A binder for this site on the carrier domain-containing protein from Coriobacteriales faced a problem of mixed chemistry. The target's surface set oily methionine and isoleucine side chains among lysines, glutamates and small polar groups. Covering such a patch means shielding its nonpolar parts from water without stranding the charges nearby.

Target sequence: MDKNELLATLAGLAKEAYKTDADITPDTTFDELGKGSMKMIALTSMIENELDAEVTVSEIMNMKTFGELVDRVAEEVEE

Starting design: PSESQRRLLDALDEYEDAIDAAESDDEVDRAASRLVNRVRAILDEDPSERLKRIVERALRILFREYPDKFANVRDDVVEQIERVLRR

The two are predicted to dock like this:
């Protein structure tokens, strides 16, 4: 899966988790998306389920931008 | 995600919003009752280990975020949810 496909997939999951129709790009910040812990649980659960990638809520809490999440997941799914 | 997973995640998000906004014990009690009923219904239809782990992770975080605000209601919710999870 190339990085553009991964970005599109992750953006779709994040729109569902955060219940937003807004464009999500690598420059979108998690501060813009919102801080709700149950939304982060939703996002990480969807990532684990759909992509078989293990990313924790603690990791996302230490990220600033959505692009950081894309890079982290890309490392997990590298094939 | 599965429909069951979406329903569960929505229930947890609504519970968090409700307890964050709650100004009375009645509001907390009603939010707790709603969560327990929704979790029971979802797990009765789809008793998967994945869904149970999501509930466990979510409750651990919520109790850390709201440690003493609704302690009595929190303990009752934990007990009722644990009964559902044992099924």
């Amino acid at each position: 899966m190339d990085k553009n496909e991964l970005l599109a997939t992750l953006a779709g999951l994040a729109k569902e988790a955060y219940k937003t129709d807004a464009d999500i790009t690598p420059d979108t910040t998690f501060d813009e998306l919102g801080k709700g812990s149950m939304k982060m649980i939703a996002l990480t659960s969807m990532i684990e389920n759909e992509l078989d990638a293990e990313v924790t809520v603690s990791e996302i809490m230490n990220m600033k931008t959505f692009g950081e999440l894309v890079d982290r997941v890309a490392e997990e799914v590298e094939e | 995600p599965s429909e069951s997973q979406r329903r569960l995640l929505d229930a947890l998000d609504e519970y968090e919003d409700a307890i964050d906004a709650a100004e009375s014990d009645d509001e907390v009690d009603r939010a707790a009752s709603r969560l327990v009923n929704r979790v029971r219904a979802i797990l009765d239809e789809d008793p998967s280990e994945r869904l149970k782990r999501i509930v466990e992770r979510a409750l651990r975080i919520l109790f850390r975020e709201y440690p003493d605000k609704f302690a009595n209601v929190r303990d009752d919710v934990v007990e009722q949810i644990e009964r559902v999870l044992r099924r």

The starting design, a helical minibinder of 87 residues, met the target mainly through its first and third helices. All structures and binding effects described here were computed, and none was measured. Each round made one edit to the binder that was best so far, called the working design.

## Round 1

Arg57 to Leu was predicted to be tolerated, with no real change. On helix 3, arginine had formed a salt bridge with target Glu48; leucine instead lay against target Ile41, while binder Ile54 left target Ser45. Nonpolar contact may have offset the lost charge pairing. The working design kept arginine.

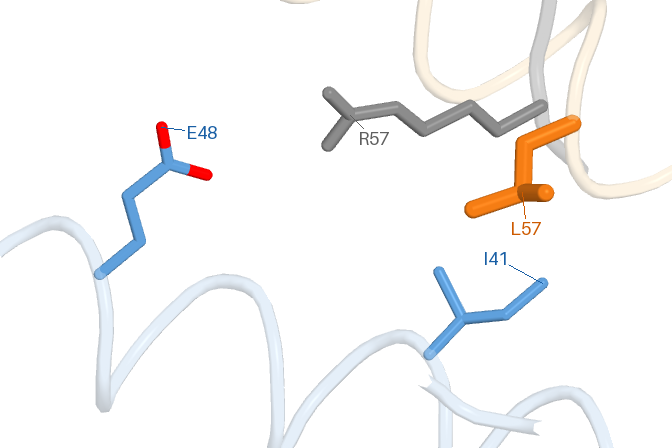
Arg57 to Leu beside target Ile41 and Glu48, with the old side chain gray, the new one orange and target residues blue. These views use one predicted model apiece and draw its polar contacts as dashes; only those that persist from model to model count as bonds in the text.

## Round 2

Pro1 to Ser brought a large predicted gain and entered the working design. The terminal proline had rested on target Met46, whereas serine made no lasting contact. Binder Gln5, Leu9 and Arg50, however, gained contacts with target Ser45, Ile41 and Glu48, respectively. A more flexible terminus perhaps let helix 1 settle better.

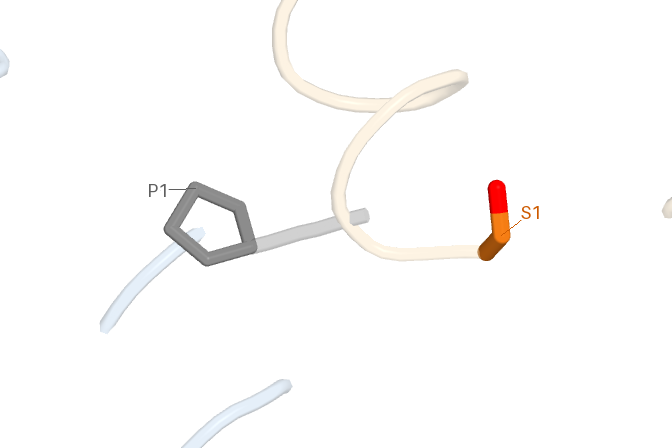
Pro1 to Ser, with the old binder laid onto the new pose.

## Round 3

Glu16 to Arg was predicted to be severely damaging and was rejected. This helix 1 glutamate had nestled against target Gly36 and Met38, hydrogen-bonding to the backbone of Ser37 and Met38. Arginine retained only the Met38 packing, and binder Asp10 lost target Lys19. Backbone NH groups at the start of a helix welcome a carboxylate, a role arginine probably could not fill.

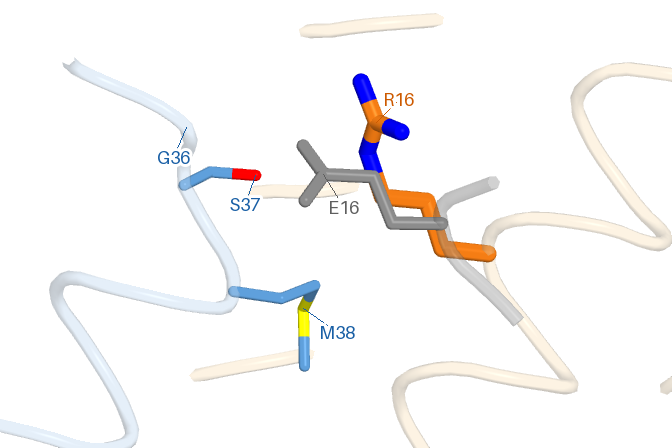
Glu16 to Arg near target Gly36, Ser37 and Met38.

## Round 4

A large predicted loss followed Leu9 to Gln, so leucine stayed. From helix 1 it had covered target Ile41, Ala42, Ser45 and Met46; with glutamine, no reliable binding arrangement emerged. A polar amide was presumably costly to bury in this largely nonpolar patch.

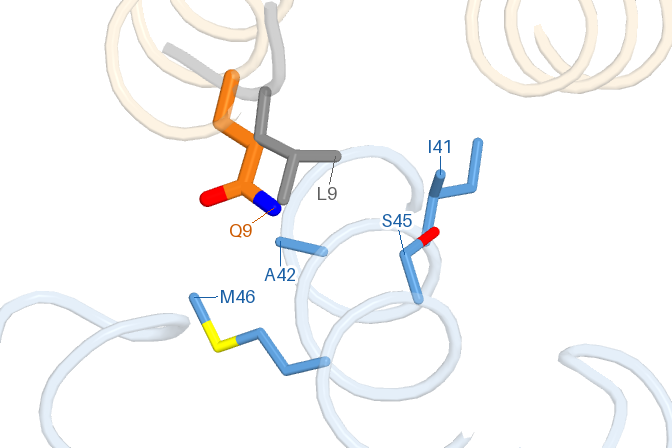
Leu9 to Gln near target Ile41, Ala42, Ser45 and Met46.

## Round 5

Asp13 to Glu was predicted to be damaging and was dropped. Either acid on helix 1 formed salt bridges with target Lys19 and Lys39, so the contacts did not explain the difference. The longer side chain may have paired less comfortably.

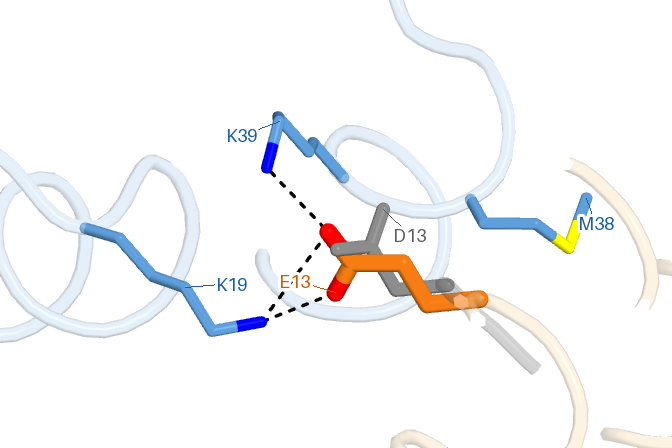
Asp13 to Glu near target Lys19, Met38 and Lys39.

## Round 6

Glu16 to Asn produced a large predicted loss and was discarded. Where glutamate had engaged the target backbone at Ser37 and Met38, the shorter, neutral asparagine left the complex without a dependable model. Together with arginine, this suggested a need for negative charge, suitable reach or both.

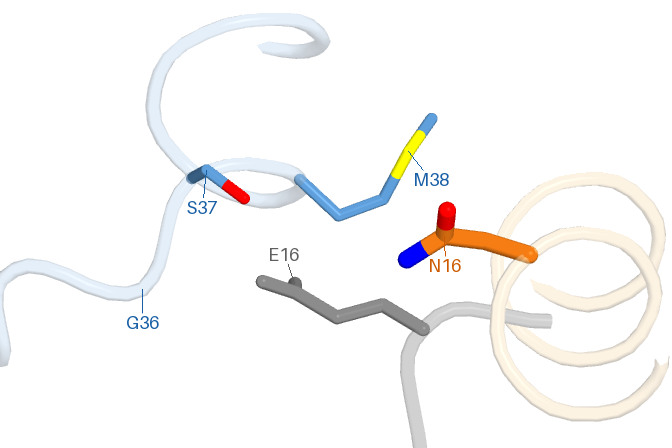
Glu16 to Asn near target Gly36, Ser37 and Met38.

## Round 7

Arg57 to Tyr was predicted to be strongly damaging, and arginine remained. The ring exchanged the salt bridge to target Glu48 for packing against target Ile41 and Val57. Binder Gln5 and Arg50 stopped packing against target Asn49, and binder Ile54 left Ser45. Since leucine had been tolerated without the bridge, rigid bulk seemed the likelier problem.

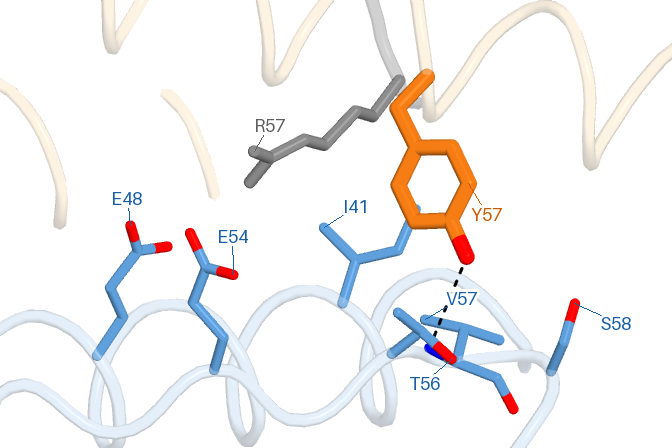
Arg57 to Tyr near target Ile41, Glu48, Glu54, Thr56, Val57 and Ser58.

## Round 8

For Gln5 to Glu, the predicted loss was large, and the edit was declined. On helix 1, glutamine had bonded to the backbone of target Ser45 and lain against Ser45 and Asn49. Glutamate kept only a hydrogen bond to Ser45. Binder Leu9 and Ile54 left that serine, and Arg57 lost target Glu48. An amide can donate to a backbone carbonyl; a carboxylate cannot, which may have mattered.

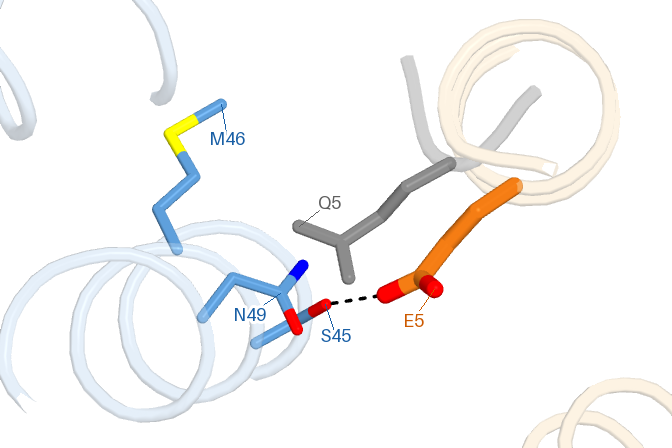
Gln5 to Glu near target Ser45, Met46 and Asn49.

## Round 9

Asp13 to Asn was predicted to be highly damaging and was set aside. The salt bridges with target Lys19 and Lys39 gave way to a hydrogen bond with Lys39, and binder Gln5 stopped packing against target Asn49. Removing the charge cost more than lengthening the side chain, suggesting that charge mattered most here.

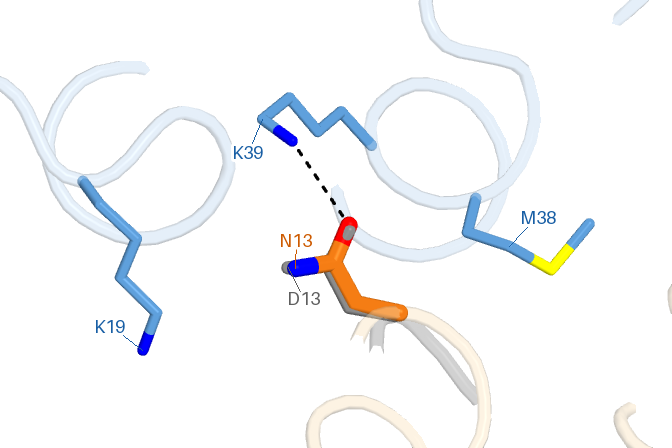
Asp13 to Asn near target Lys19, Met38 and Lys39.

## Round 10

Leu12 to Phe gave a predicted loss and was not adopted. Both side chains reached target Met38 from helix 1, but binder Arg50 lost target Glu48 and binder Ile61 lost target Val57. The larger ring may have nudged neighbouring helix 3.

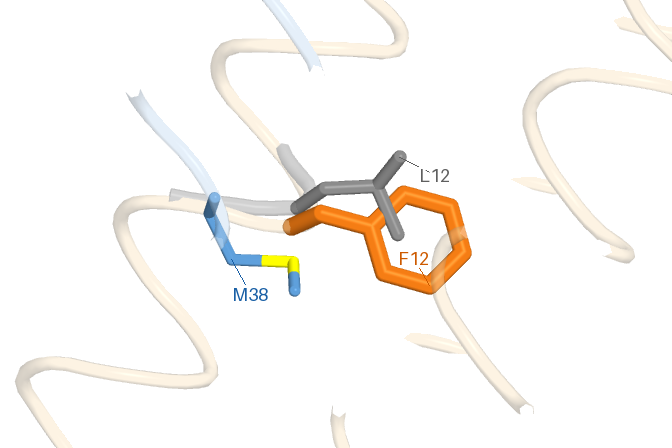
Leu12 to Phe beside target Met38.

## Round 11

Gln80 to Ile was predicted to be advantageous and joined the working design. Neither residue, on helix 4, had a persistent target contact. Binder Arg57 gained a salt bridge with target Glu54, while binder Arg50 lost its bridge to Glu48. The benefit was presumably indirect, and the contacts left its cause unclear.

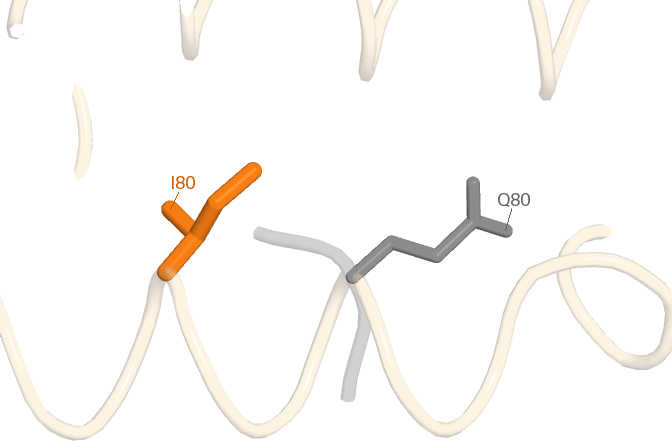
Gln80 to Ile, with the old binder laid onto the new pose.

## Round 12

Glu65 to Val incurred a large predicted loss, so glutamate was retained. It had hydrogen-bonded from helix 3 to target Ser37, which valine only grazed; binder Leu9 also left target Met46. Valine's short hydrocarbon side chain offered no acceptor, probably depriving the serine of a partner.

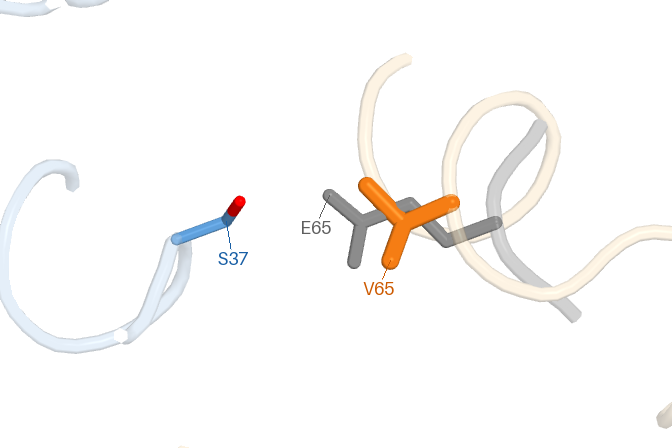
Glu65 to Val beside target Ser37.

## Round 13

Leu9 to Phe was predicted to be damaging and went no further. The ring preserved contact with target Ala42, Ser45 and Met46 but missed Ile41, although binder Gln5 gained a hydrogen bond to target Asn49. Its smaller penalty than glutamine's suggested that nonpolar character came first and shape second.

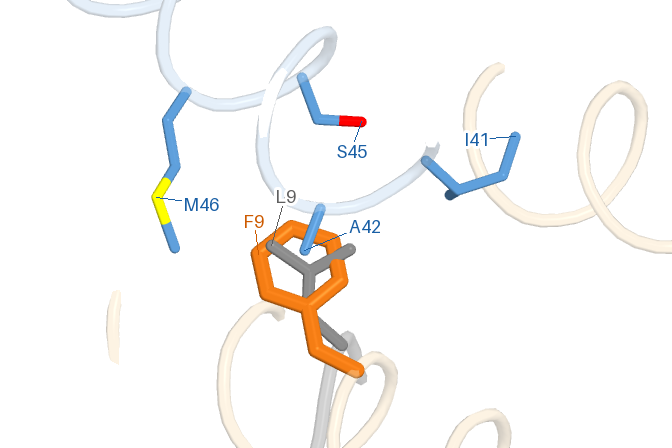
Leu9 to Phe near target Ile41, Ala42, Ser45 and Met46.

## Round 14

With Val39 to Leu came a large predicted loss, and valine stayed. Neither residue made steady target contact from helix 2, yet the binder shifted. Its Leu9 left target Ile41 and Ser45, and its Glu16 left Gly36, while its Asp13, Tyr15 and Arg50 made new contacts with target Lys19, Met38 and Glu50, respectively. Altered packing within the binder may have displaced its binding face.

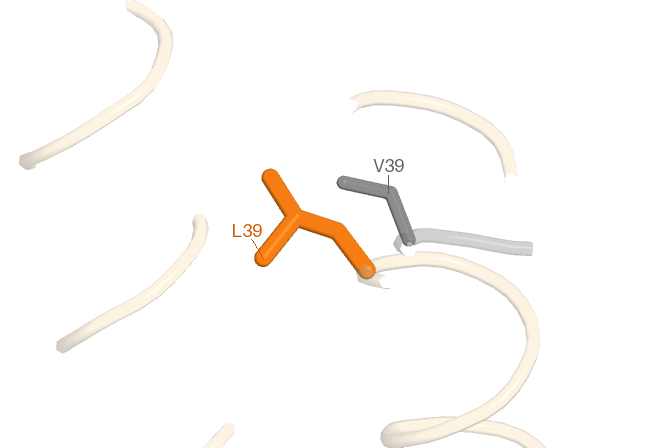
Val39 to Leu, with no target residue close enough to draw.

## Round 15

Ile61 to Val was predicted to be very damaging and was rejected. On helix 3, isoleucine had spanned target Met38, Ile41 and Val57; valine reached only Ser37 and Ile41. Binder Leu9, Asp10 and Glu16 also lost target Ile41, Lys19 and Gly36, respectively. Removing one carbon apparently left the nonpolar patch underfilled.

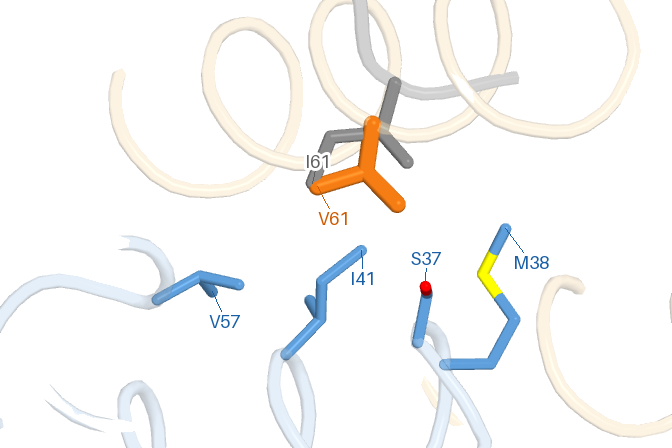
Ile61 to Val near target Ser37, Met38, Ile41 and Val57.

## Round 16

Glu45 to Ala was predicted to be tolerated, leaving the working design as it was. This helix 2 position had no stable target contact before or after, which probably explained the lack of effect.

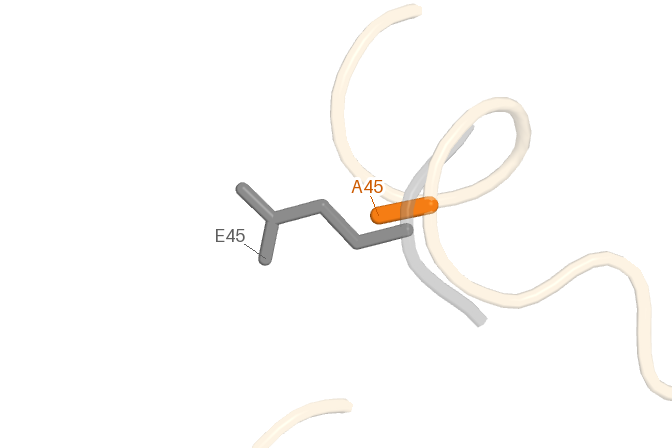
Glu45 to Ala, with no target residue close enough to draw.

## Round 17

Leu62 to Tyr led to a large predicted loss and was abandoned. Leucine had leaned from helix 3 onto target Met38, but tyrosine yielded no trustworthy placement of the binder. The ring and its hydroxyl were perhaps too large or too polar for that space.

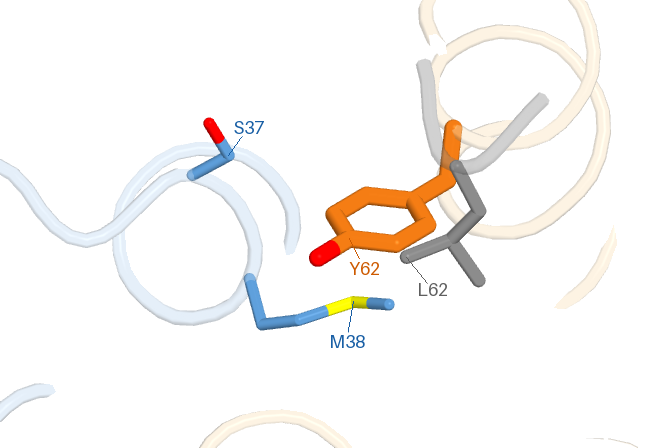
Leu62 to Tyr near target Ser37 and Met38.

## Round 18

Arg57 to Trp was predicted to be severely damaging and was not kept. Salt bridges with target Glu48 and Glu54 were replaced by glancing contact with target Ile41, Thr56 and Ser58. Binder Leu9 left target Met46, and binder Ala58 left Met38. As with tyrosine, a broad ring seemed to disturb packing elsewhere.

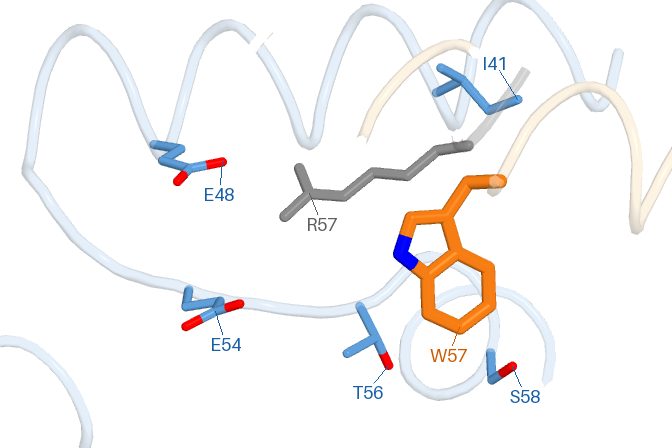
Arg57 to Trp near target Ile41, Glu48, Glu54, Thr56 and Ser58.

## Round 19

Ala58 to Val caused a large predicted loss, so alanine remained. This helix 3 position switched from target Met38 to Ile41 as the binder moved. Binder Gln5 found target Glu16 and Met46, and binder Tyr15 found Met38, but binder Leu9 left Ile41 and Ser45, and binder Glu16 lost its bond to the Met38 backbone. Valine's branches probably crowded a close fit.

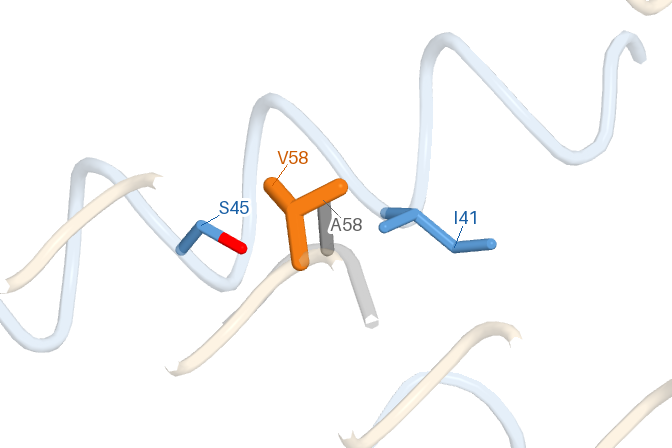
Ala58 to Val near target Ile41 and Ser45, with the old binder laid onto the new pose.

## What the site favored

The best design combined Pro1 to Ser with Gln80 to Ile, neither in steady contact with the target. It showed a large predicted gain over the start, and its interface was modelled with confidence.

Final design: SSESQRRLLDALDEYEDAIDAAESDDEVDRAASRLVNRVRAILDEDPSERLKRIVERALRILFREYPDKFANVRDDVVEIIERVLRR

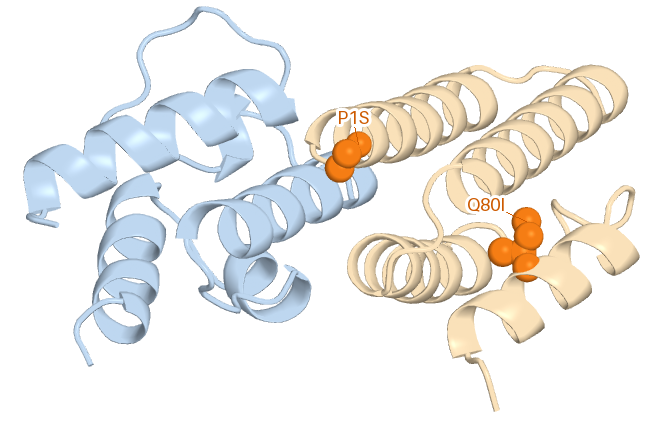
The final complex, with the target pale blue, the binder pale orange and side chains that differ from the start as orange spheres.

The predictions favored a closely fitted aliphatic centre: binder Leu9 over target Ile41, Ala42, Ser45 and Met46, with binder Leu12, Ala58, Ile61 and Leu62 gathered around target Met38. At the rim, they favored binder Asp13 between target Lys19 and Lys39, binder Glu16 against the backbone of target Ser37 and Met38, binder Glu65 at target Ser37, and a neutral binder Gln5 beside target Ser45 and Asn49. Binder position 57 suited arginine facing the target's glutamates, though leucine was tolerated when tried.

The computed outcomes argued against aromatic rings at binder positions 9, 12, 57 and 62, a polar group at 9, and removal of the acids at 13, 16 and 65. They also discouraged enlarging Ala58, shortening Ile61 or lengthening Val39, even by a carbon or two.